A nanobody on a cyanobacterial ferredoxin domain, change by change

The starting design is a nanobody of 120 residues, set against a (2Fe-2S) ferredoxin domain-containing protein from unclassified Cyanobacteriota. Residues are numbered sequentially along each chain, not by an antibody scheme.

The target's sequence, possibly one domain of a longer protein: MGCSNKIIVCTRGKSCKKKDSPKVFKRLKKLIEESELENVFKVSSSDCFGLCKHGPVVRLKPDGLSYGGVNKDDCGEILSRHAKRRKPIKRLLLKKAR

The starting nanobody's sequence: QVQLQESGGGLVQPGGSLRLSCTASESDFFIGSMGWYRQISGKERELVARIYLYKPRIDYSDSVKGRFTITRDNTKNTVYLQMNSLKRGDTAVYYCNARVIRGDGLQSIWGQGTQVTVSS

Predicted complex (target, then binder):
């Protein structure tokens, strides 16, 4: 079986709640379950990373990148790109290159 | 745009065999599972077999268990349905289905269908 990828959604900051971060978290969990991808992805929520002004924020742990301004309608693309190890979604990307 | 290309249908005698194939043409999407459904004339479309690409799970309808085998080519987005010991009741239009993750969520994509006719 392939490696698990962690997807971390910042949901607990005051600003993150107002920007629908909990909806993004819920959508990712639902899509993973419906797509039978539990062996590929794990989704968790977290405290604010200091990035809430860019919210909703989604981090991808093995990749080390963060997305901001994520809409629930972006969740499918996030899963499909990262399941196949494709290029990041440029329009959402927050992190500077490492 | 995702498109499914099916082949392998036709006319066969009872007891015969056919092999269906289905290839997904788009490479910029993620396929979670692929399978085959059939529509017997006058009935609703029903599952025949489904293979999950990221789980060790294969589903078969009871009516085809032991006679049909679904397999996957790991180097391609292609699945095959080996249909052995065919019966007149297997006569149907067979449709390939892929469940894909796209930007707006999980979707089913269907092939055009291929006729399988079992007749003496």
């Amino acid at each position: 079986m392939g490696c698990s990828n962690k997807i971390i959604v910042c949901t607990r900051g005051k600003s993150c709640k107002k920007k629908d971060s909990p909806k993004v978290f819920k959508r990712l969990k639902k899509l993973i379950e419906e797509s039978e991808l539990e062996n590929v992805f794990k989704v968790s929520s977290s405290d604010c990373f200091g990035l809430c002004k860019h919210g909703p924020v989604v981090r991808l742990k093995p990749d080390g990148l963060s997305y901001g301004g994520v809409n629930k309608d972006d969740c499918g693309e996030i899963l499909s790109r990262h399941a196949k190890r494709r290029k990041p979604i440029k329009r959402l990307l927050l992190k500077k290159a490492r | 745009q995702v498109q499914l290309q099916e082949s392998g249908g036709g006319l066969v005698q009872p007891g015969g065999s056919l092999r269906l194939s289905c290839t997904a043409s788009e490479s910029d999407f993620f396929i979670g599972s692929m399978g085959w459904y059939r529509q017997i004339s006058g009935k609703e479309r029903e599952l025949v077999a489904r293979i999950y690409l990221y789980k060790p799970r294969i589903d078969y309808s009871d009516s085809v268990k032991g006679r049909f085998t679904i397999t996957r080519d790991n180097t391609k987005n292609t699945v095959y349905l080996q249909m052995n010991s065919l019966k007149r009741g297997d006569t149907a239009v067979y449709y390939c289905n892929a469940r894909v993750i796209r930007g707006d969520g999980l979707q089913s994509i269907w092939g055009q269908g291929t006729q399988v006719t079992v007749s003496s």

How does this nanobody sit? In the model, all three of its loops touch the target. In CDR1, Phe30 lies on the target's Leu37, Ser80, Ala83 and Lys84, while the backbones of Ser27 and Phe29 hydrogen-bond to the target's Arg86 and Lys84. In CDR2, Tyr52 and Tyr54 rest on Glu36 and on Leu37 and Val40, and Lys55 and Arg57 form salt bridges with the target's acids. In CDR3, Ile101 reaches Leu37, Gly76 and Leu79, Asp104 hydrogen-bonds to Arg27 through its backbone, and Leu106 covers Glu34 and Ser35. The target thus offers a nonpolar patch with acids on one side and bases on the other.

How is each effect judged? Nothing here was measured in a laboratory: the structures are computed, and each verdict comes from a structure prediction model's own rating of the interface. Each mutant is compared with the reference, the best design so far, which at first is the starting nanobody.

Before I put Gly32 to Thr on the order sheet, tell me: does it hurt binding to the target? This CDR1 glycine only grazes the target's Ser35. No, the prediction is that it helps, and the mutant becomes the reference. Thr32 now rests on Ser35 and Leu37, although Phe29 loses its backbone hydrogen bond to Lys84. The likely reason is that threonine supplies a side chain where glycine has none.

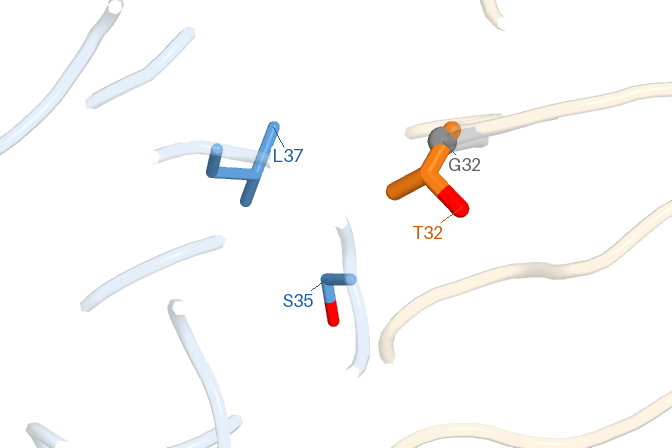
Gly32 to Thr beside the target's Ser35 and Leu37, with the old side chain gray, the new one orange and the target blue. Here and below, any dashes link polar atoms that lie close in one sampled model; some don't hold up in repeat predictions, and the text doesn't count them.

Say we engineered Tyr52 to Arg and Asp104 to Tyr into the binder. Gain, loss, or no real change in binding? Tyr52 lies on the target's Glu36, and Asp104 makes a backbone hydrogen bond to Arg27. No real change is predicted, and the reference stays. Arg52 adds a salt bridge with Glu36, as does the binder's Arg50, but Lys55 and Arg57 lose theirs with that same residue. Tyr104 keeps the backbone bond. Probably the positive charges are only sharing one glutamate differently.

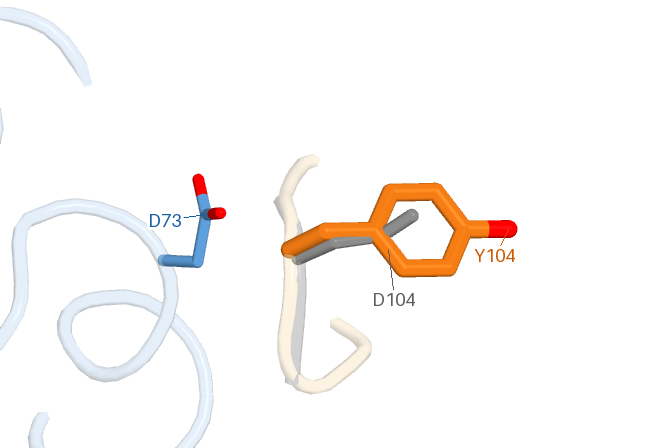
Asp104 to Tyr, with the target's Asp73.

Is the pair Ser27 to Asp and Phe30 to Tyr expected to increase the affinity of the binder for the target? Ser27 barely meets the target's Lys84, while Phe30 covers Leu37, Ser80, Ala83 and Lys84. No; a decrease is expected, and the reference is kept. Asp27 gains a backbone hydrogen bond to Arg86 and Tyr30 covers the same four residues, but Thr32 loses Leu37. Tyrosine's added polar group may suit this largely nonpolar patch less well, though the two changes cannot be separated.

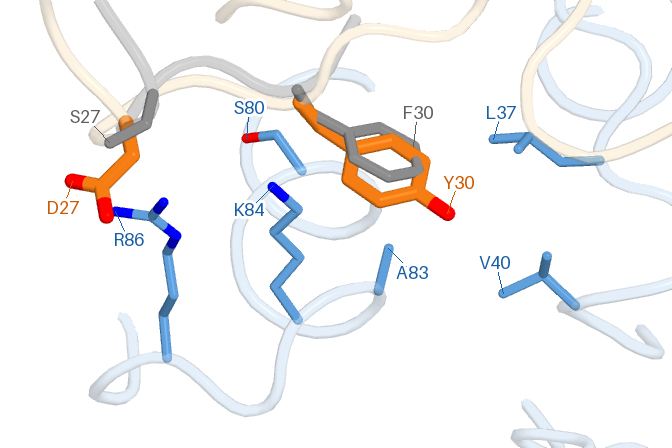
Ser27 to Asp and Phe30 to Tyr, near the target's Leu37, Val40, Ser80, Ala83, Lys84 and Arg86.

Explain what Tyr54 to Asn, Gly103 to Arg, Asp104 to Phe and Gly105 to Leu do together to the binding of the binder. Tyr54 rests on the target's Leu37 and Val40 and hydrogen-bonds to Asn39 through its backbone. Gly103 pairs backbone to backbone with Gly76, Asp104 holds Arg27 by its backbone, and Gly105 lightly touches Arg27, Leu31 and Gly76. The mutant is predicted to bind far worse, so the reference stands. The model no longer places the binder reliably, so no new contacts can be read. Losing an aromatic ring from a nonpolar spot may contribute, but the four changes cannot be told apart.

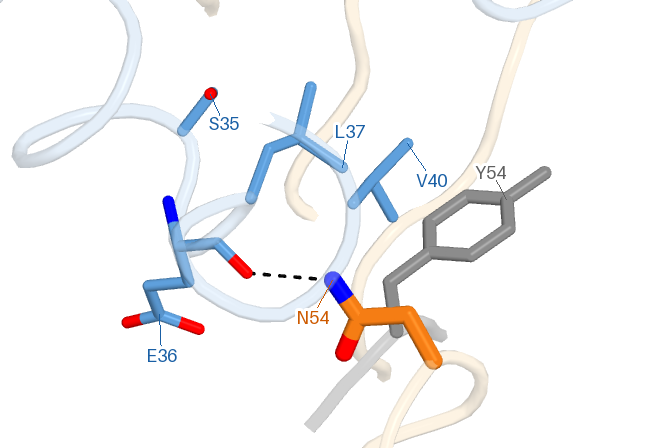
Tyr54 to Asn, with the target's Ser35, Glu36, Leu37 and Val40.

For my report I need a short answer, if you would be so kind: what is the expected effect of Phe29 to Glu with Phe30 to Leu on binding? Phe29 hardly meets the target's Lys84; Phe30 covers Leu37, Ser80, Ala83 and Lys84. The pair is expected to enhance binding, and this mutant becomes the reference. Glu29 hydrogen-bonds to Lys84 through its backbone. Leu30 keeps all four neighbors and adds a backbone hydrogen bond to Ser80. Elsewhere, Asp28 bridges to Arg86 and Asp104 to Lys72, while Thr32 loses Leu37. Leucine plausibly suits the patch because it stays nonpolar, but neither change can claim the gain alone.

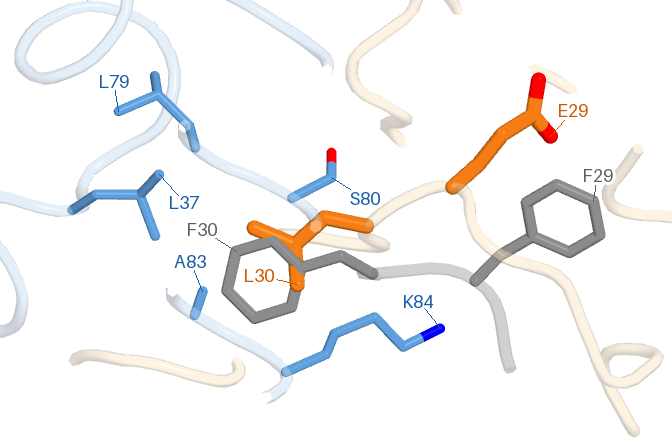
Phe29 to Glu and Phe30 to Leu, near the target's Leu37, Leu79, Ser80, Ala83 and Lys84.

Before Ile101 to Ala goes on the order sheet, does it hurt binding to the target? Ile101, in CDR3, lies against the target's Ser35, Gly76 and Leu79. Yes, predicted binding suffers, and the reference remains. Ala101 only brushes Gly76. New contacts from Asp28, Leu30 and Asp104 do not make up for it. As this is a single change, the loss belongs to it, probably because alanine is too small to cover the same surface.

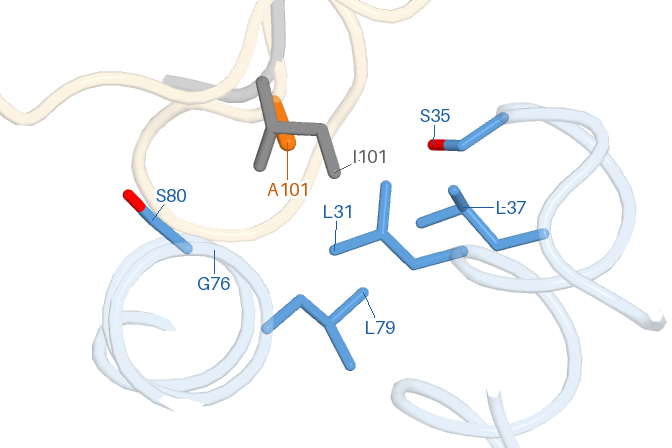
Ile101 to Ala, near the target's Leu31, Ser35, Leu37, Gly76, Leu79 and Ser80.

Suppose we engineer in Asp28 to Glu and Gly105 to Asp. Gain, loss, or no real change? Asp28 forms a salt bridge with the target's Arg86, and Gly105 slightly touches Leu31. No real change is predicted, so the reference holds. Glu28 bridges to Arg81 instead, while Asp105 comes near Glu34, a like charge. Trading one acid-arginine pair for another probably alters little.

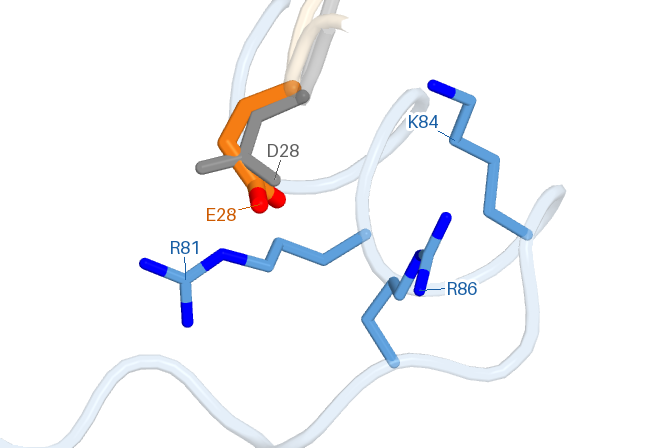
Asp28 to Glu, with the target's Arg81, Lys84 and Arg86.

Is Lys55 to Thr expected to increase the affinity of the binder for the target? Lys55 lies on Glu36 and forms salt bridges with Glu36 and Glu38 of the target. No; no change is expected, and the reference stays. Thr55 hydrogen-bonds to Asn39 instead, and Ile101 loses Ser35. Perhaps the new hydrogen bond offsets the lost charge pairing.

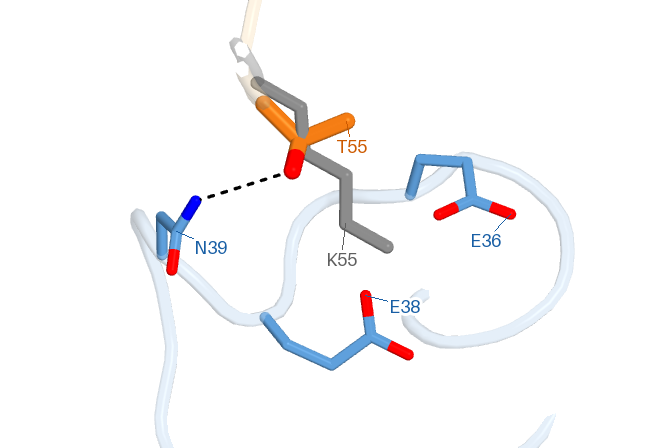
Lys55 to Thr, with the target's Glu36, Glu38 and Asn39.

Explain what Asp28 to Glu and Asp104 to Pro do to binding. Asp28 bridges to the target's Arg86. Asp104 lies on Arg27, holds it by a backbone hydrogen bond, and bridges to Arg27 and Lys72, but also sits near the like-charged Asp73. Together they are predicted to leave binding unchanged, and the reference is not replaced. Glu28 only skims Ser80, Arg81 and Arg86. Pro104 keeps the backbone bond but not the salt bridges, and Ser27 and Glu29 lose their backbone bonds to Lys84. Relief from the repulsion by Asp73 may balance some of this.

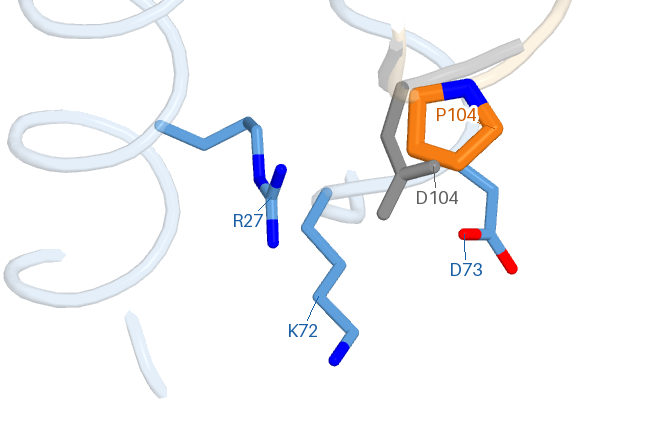
Asp104 to Pro, with the target's Arg27, Lys72 and Asp73.

A short answer again, please: what is the expected effect of Ile31 to Thr, Asp104 to Pro, Gly105 to Asp and Gln107 to Ile on binding? Ile31 and Gln107 have no steady contact with the target. Asp104 has the ties to Arg27 and Lys72 just described, and Gly105 faintly touches Leu31. The set is expected to enhance binding, and this mutant is the new reference. Pro104 covers Arg27 and Asp73, Asp105 just reaches Arg27 and Leu31, and Ile101 now meets Leu31. Thr31 and Ile107 still touch nothing steadily. The contacts do not explain the gain, and no single change can be credited.

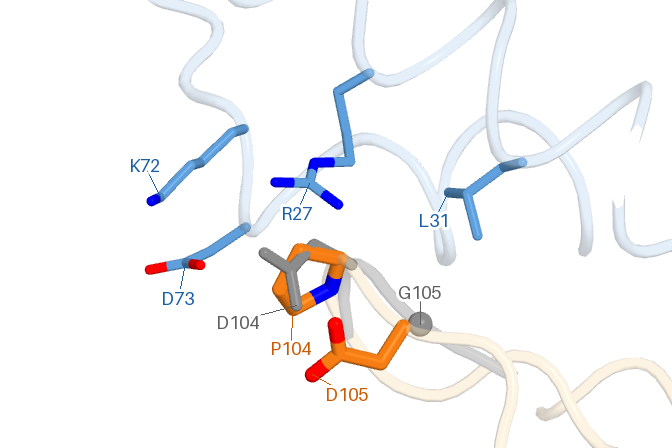
Asp104 to Pro and Gly105 to Asp, near the target's Arg27, Leu31, Lys72 and Asp73.

Would ordering Gly103 to Pro with Leu106 to Met hurt binding to the target? Gly103 pairs backbone to backbone with the target's Gly76, and Leu106 covers Glu34 and Ser35. Yes, binding is predicted to suffer, so the reference stays. Pro103 lies on Gly76 and Glu77 without the hydrogen bond, and Met106 keeps only Ser35. Asp105 gains a salt bridge with Arg27, but Ile101 loses Leu31 and Pro104 loses Arg27. The missing backbone pairing is a likely factor, since proline has no backbone N-H to offer.

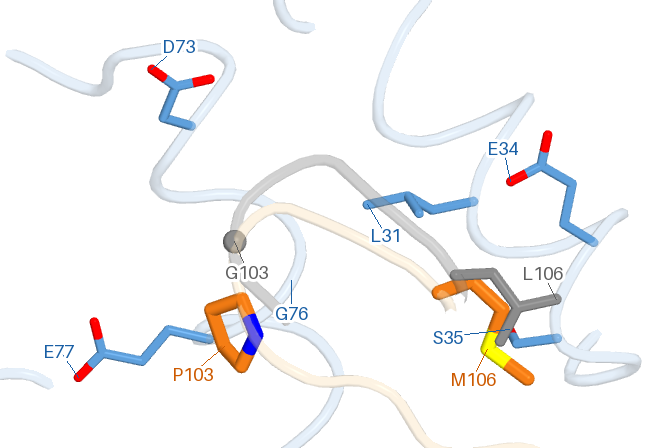
Gly103 to Pro and Leu106 to Met, near the target's Leu31, Glu34, Ser35, Asp73, Gly76 and Glu77.

Say the binder carries Tyr52 to Arg and Leu106 to Gly. Gain, loss, or no real change? Tyr52 lies on the target's Glu36, and Leu106 on Glu34 and Ser35. No real change is predicted; the reference is kept. Arg52 and Arg50 bridge to Glu36 while Lys55 and Arg57 let it go. Gly106 barely meets Leu31, but Thr32 regains Leu37. The reshuffled charges may again cancel out, and Leu106 may matter less than its contacts suggest.

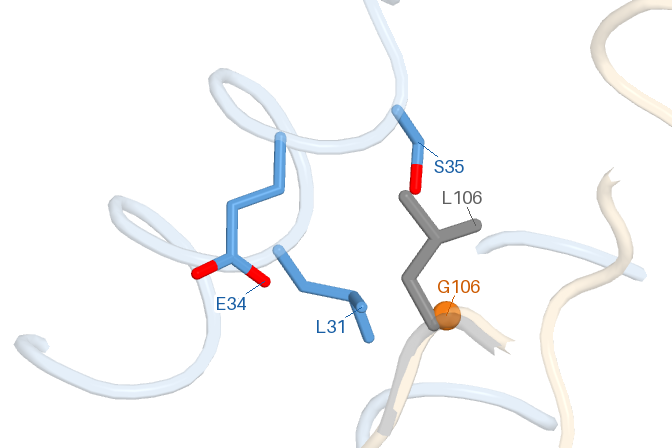
Leu106 to Gly, with the target's Leu31, Glu34 and Ser35.

Are Asp28 to Glu and Lys55 to Arg expected to increase the affinity of the binder for the target? Asp28 bridges to the target's Arg86; Lys55 lies on Glu36 and bridges to Glu36 and Glu38. Yes, an increase is expected, and this mutant becomes the reference. Glu28 bridges to Arg81 and hydrogen-bonds to Ser80 through its backbone. Arg55 keeps Glu36 but not Glu38. Leu30, Ile101 and Leu106 each lose a contact. Both changes preserve charge, which fits the site, but the contacts do not show why the pair gains.

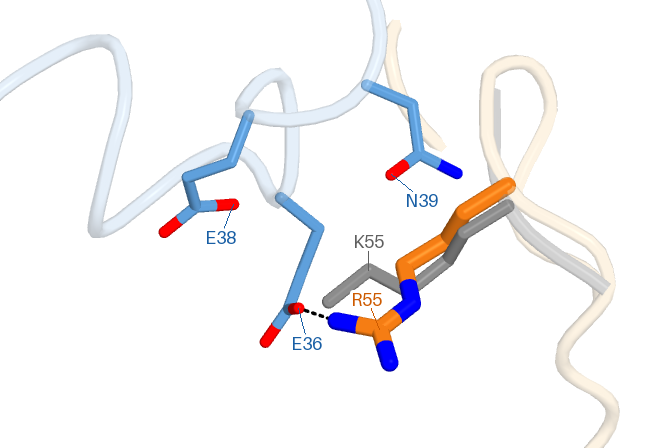
Lys55 to Arg, with the target's Glu36, Glu38 and Asn39.

Explain what Ser27 to Asp, Tyr54 to Lys, Arg55 to Leu and Gly103 to Phe do to the binding of the binder. Ser27 holds the target's Lys84 by its backbone, Tyr54 covers Leu37 and Val40, Arg55 lies on and bridges to Glu36, and Gly103 pairs with the backbone of Gly76. They are predicted to impair binding severely, and the reference stands. Once more the model gives no dependable placement, so there are no new contacts to describe. Leucine cannot replace arginine's charge opposite Glu36, which may be part of the loss, but the four changes remain entangled.

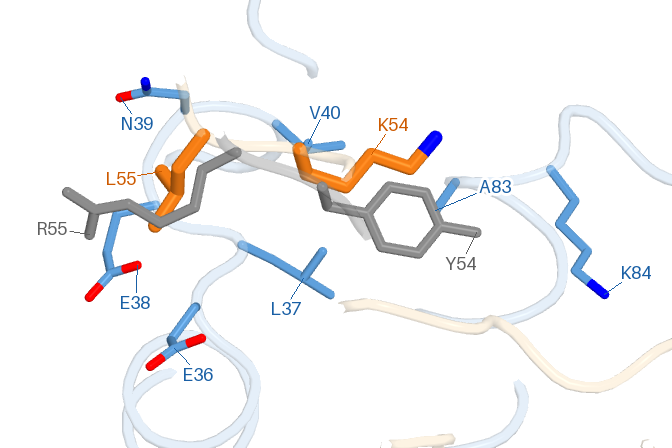
Tyr54 to Lys and Arg55 to Leu, near the target's Glu36, Leu37, Glu38, Asn39, Val40, Ala83 and Lys84.

And for the report, what is the expected effect of Gly103 to Ser and Asp105 to Gly on binding? Gly103 has its backbone pairing with the target's Gly76, and Asp105 lightly touches Arg27 and Leu31. They are expected to diminish binding, so the reference is unchanged. The side chain of Ser103 hydrogen-bonds to the backbone of Asp73, and Gly105 touches only Leu31. Ile101 moves from Leu31 to Gly76 and Leu79, Pro104 loses Arg27, and Glu28 loses its backbone bond to Ser80. Losing the Gly76 pairing is a plausible cause, though Asp105 may also count.

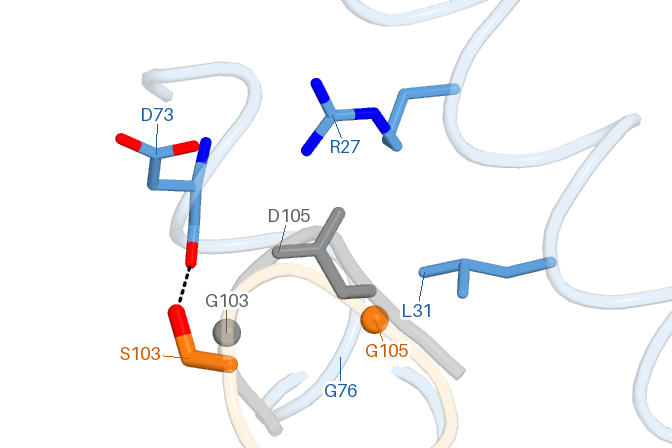
Gly103 to Ser and Asp105 to Gly, near the target's Arg27, Leu31, Asp73 and Gly76.

Does Ser108 to His, ordered alone, hurt binding to the target? Ser108, late in CDR3, has no steady contact with the target. No, it is predicted to be essentially neutral, and the reference stays. His108 finds no steady contact either, which probably explains the result.

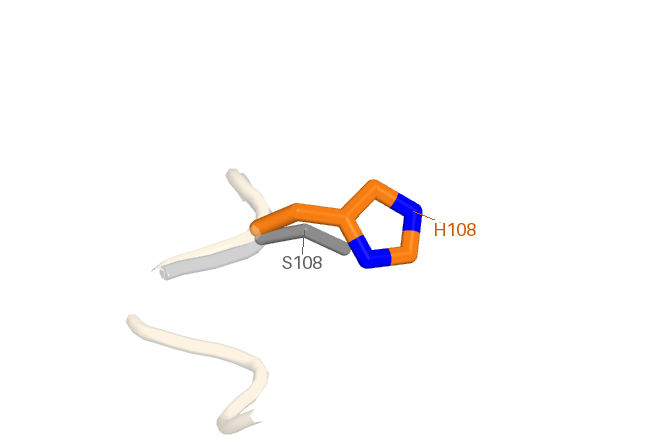
Ser108 to His, with no target residue close enough to be drawn.

Which design is best overall? It is the mutant that took on Glu28 and Arg55, and it is predicted to bind far better than the starting nanobody. Its sequence: QVQLQESGGGLVQPGGSLRLSCTASESEELTTSMGWYRQISGKERELVARIYLYRPRIDYSDSVKGRFTITRDNTKNTVYLQMNSLKRGDTAVYYCNARVIRGPDLISIWGQGTQVTVSS

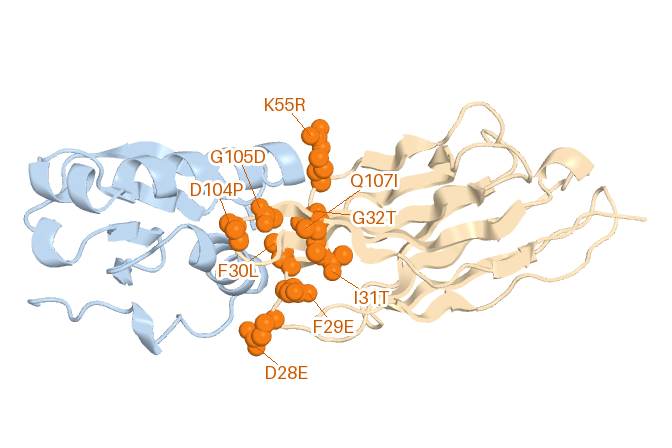
The whole final complex, target pale blue and binder pale orange, with the side chains that differ from the start as orange spheres.

What, then, does this target want from a binder? The predictions favor a nonpolar side chain at binder position 30, over the target's Leu37, Ala83 and Leu79; leucine came with a gain and tyrosine with a loss, each in company. They favor threonine at 32 and a bulky nonpolar residue at 101, both supported by single changes. Tyr54, over Leu37 and Val40, is best kept: both mutants that replaced it lost their placement, though other changes were present. So is Gly103, since all four replacements came with losses, again never alone.

Around the patch, charge should match. Acids at 28 suit the target's Arg81 and Arg86, and a base at 55 suits Glu36, although threonine there was predicted to be neutral. Position 104 tolerates proline, and its benefit depends on company. Arginine at 52 adds nothing evident. The things to avoid are shrinking Ile101, crowding Gly103, and trading Tyr54 for a polar or charged residue.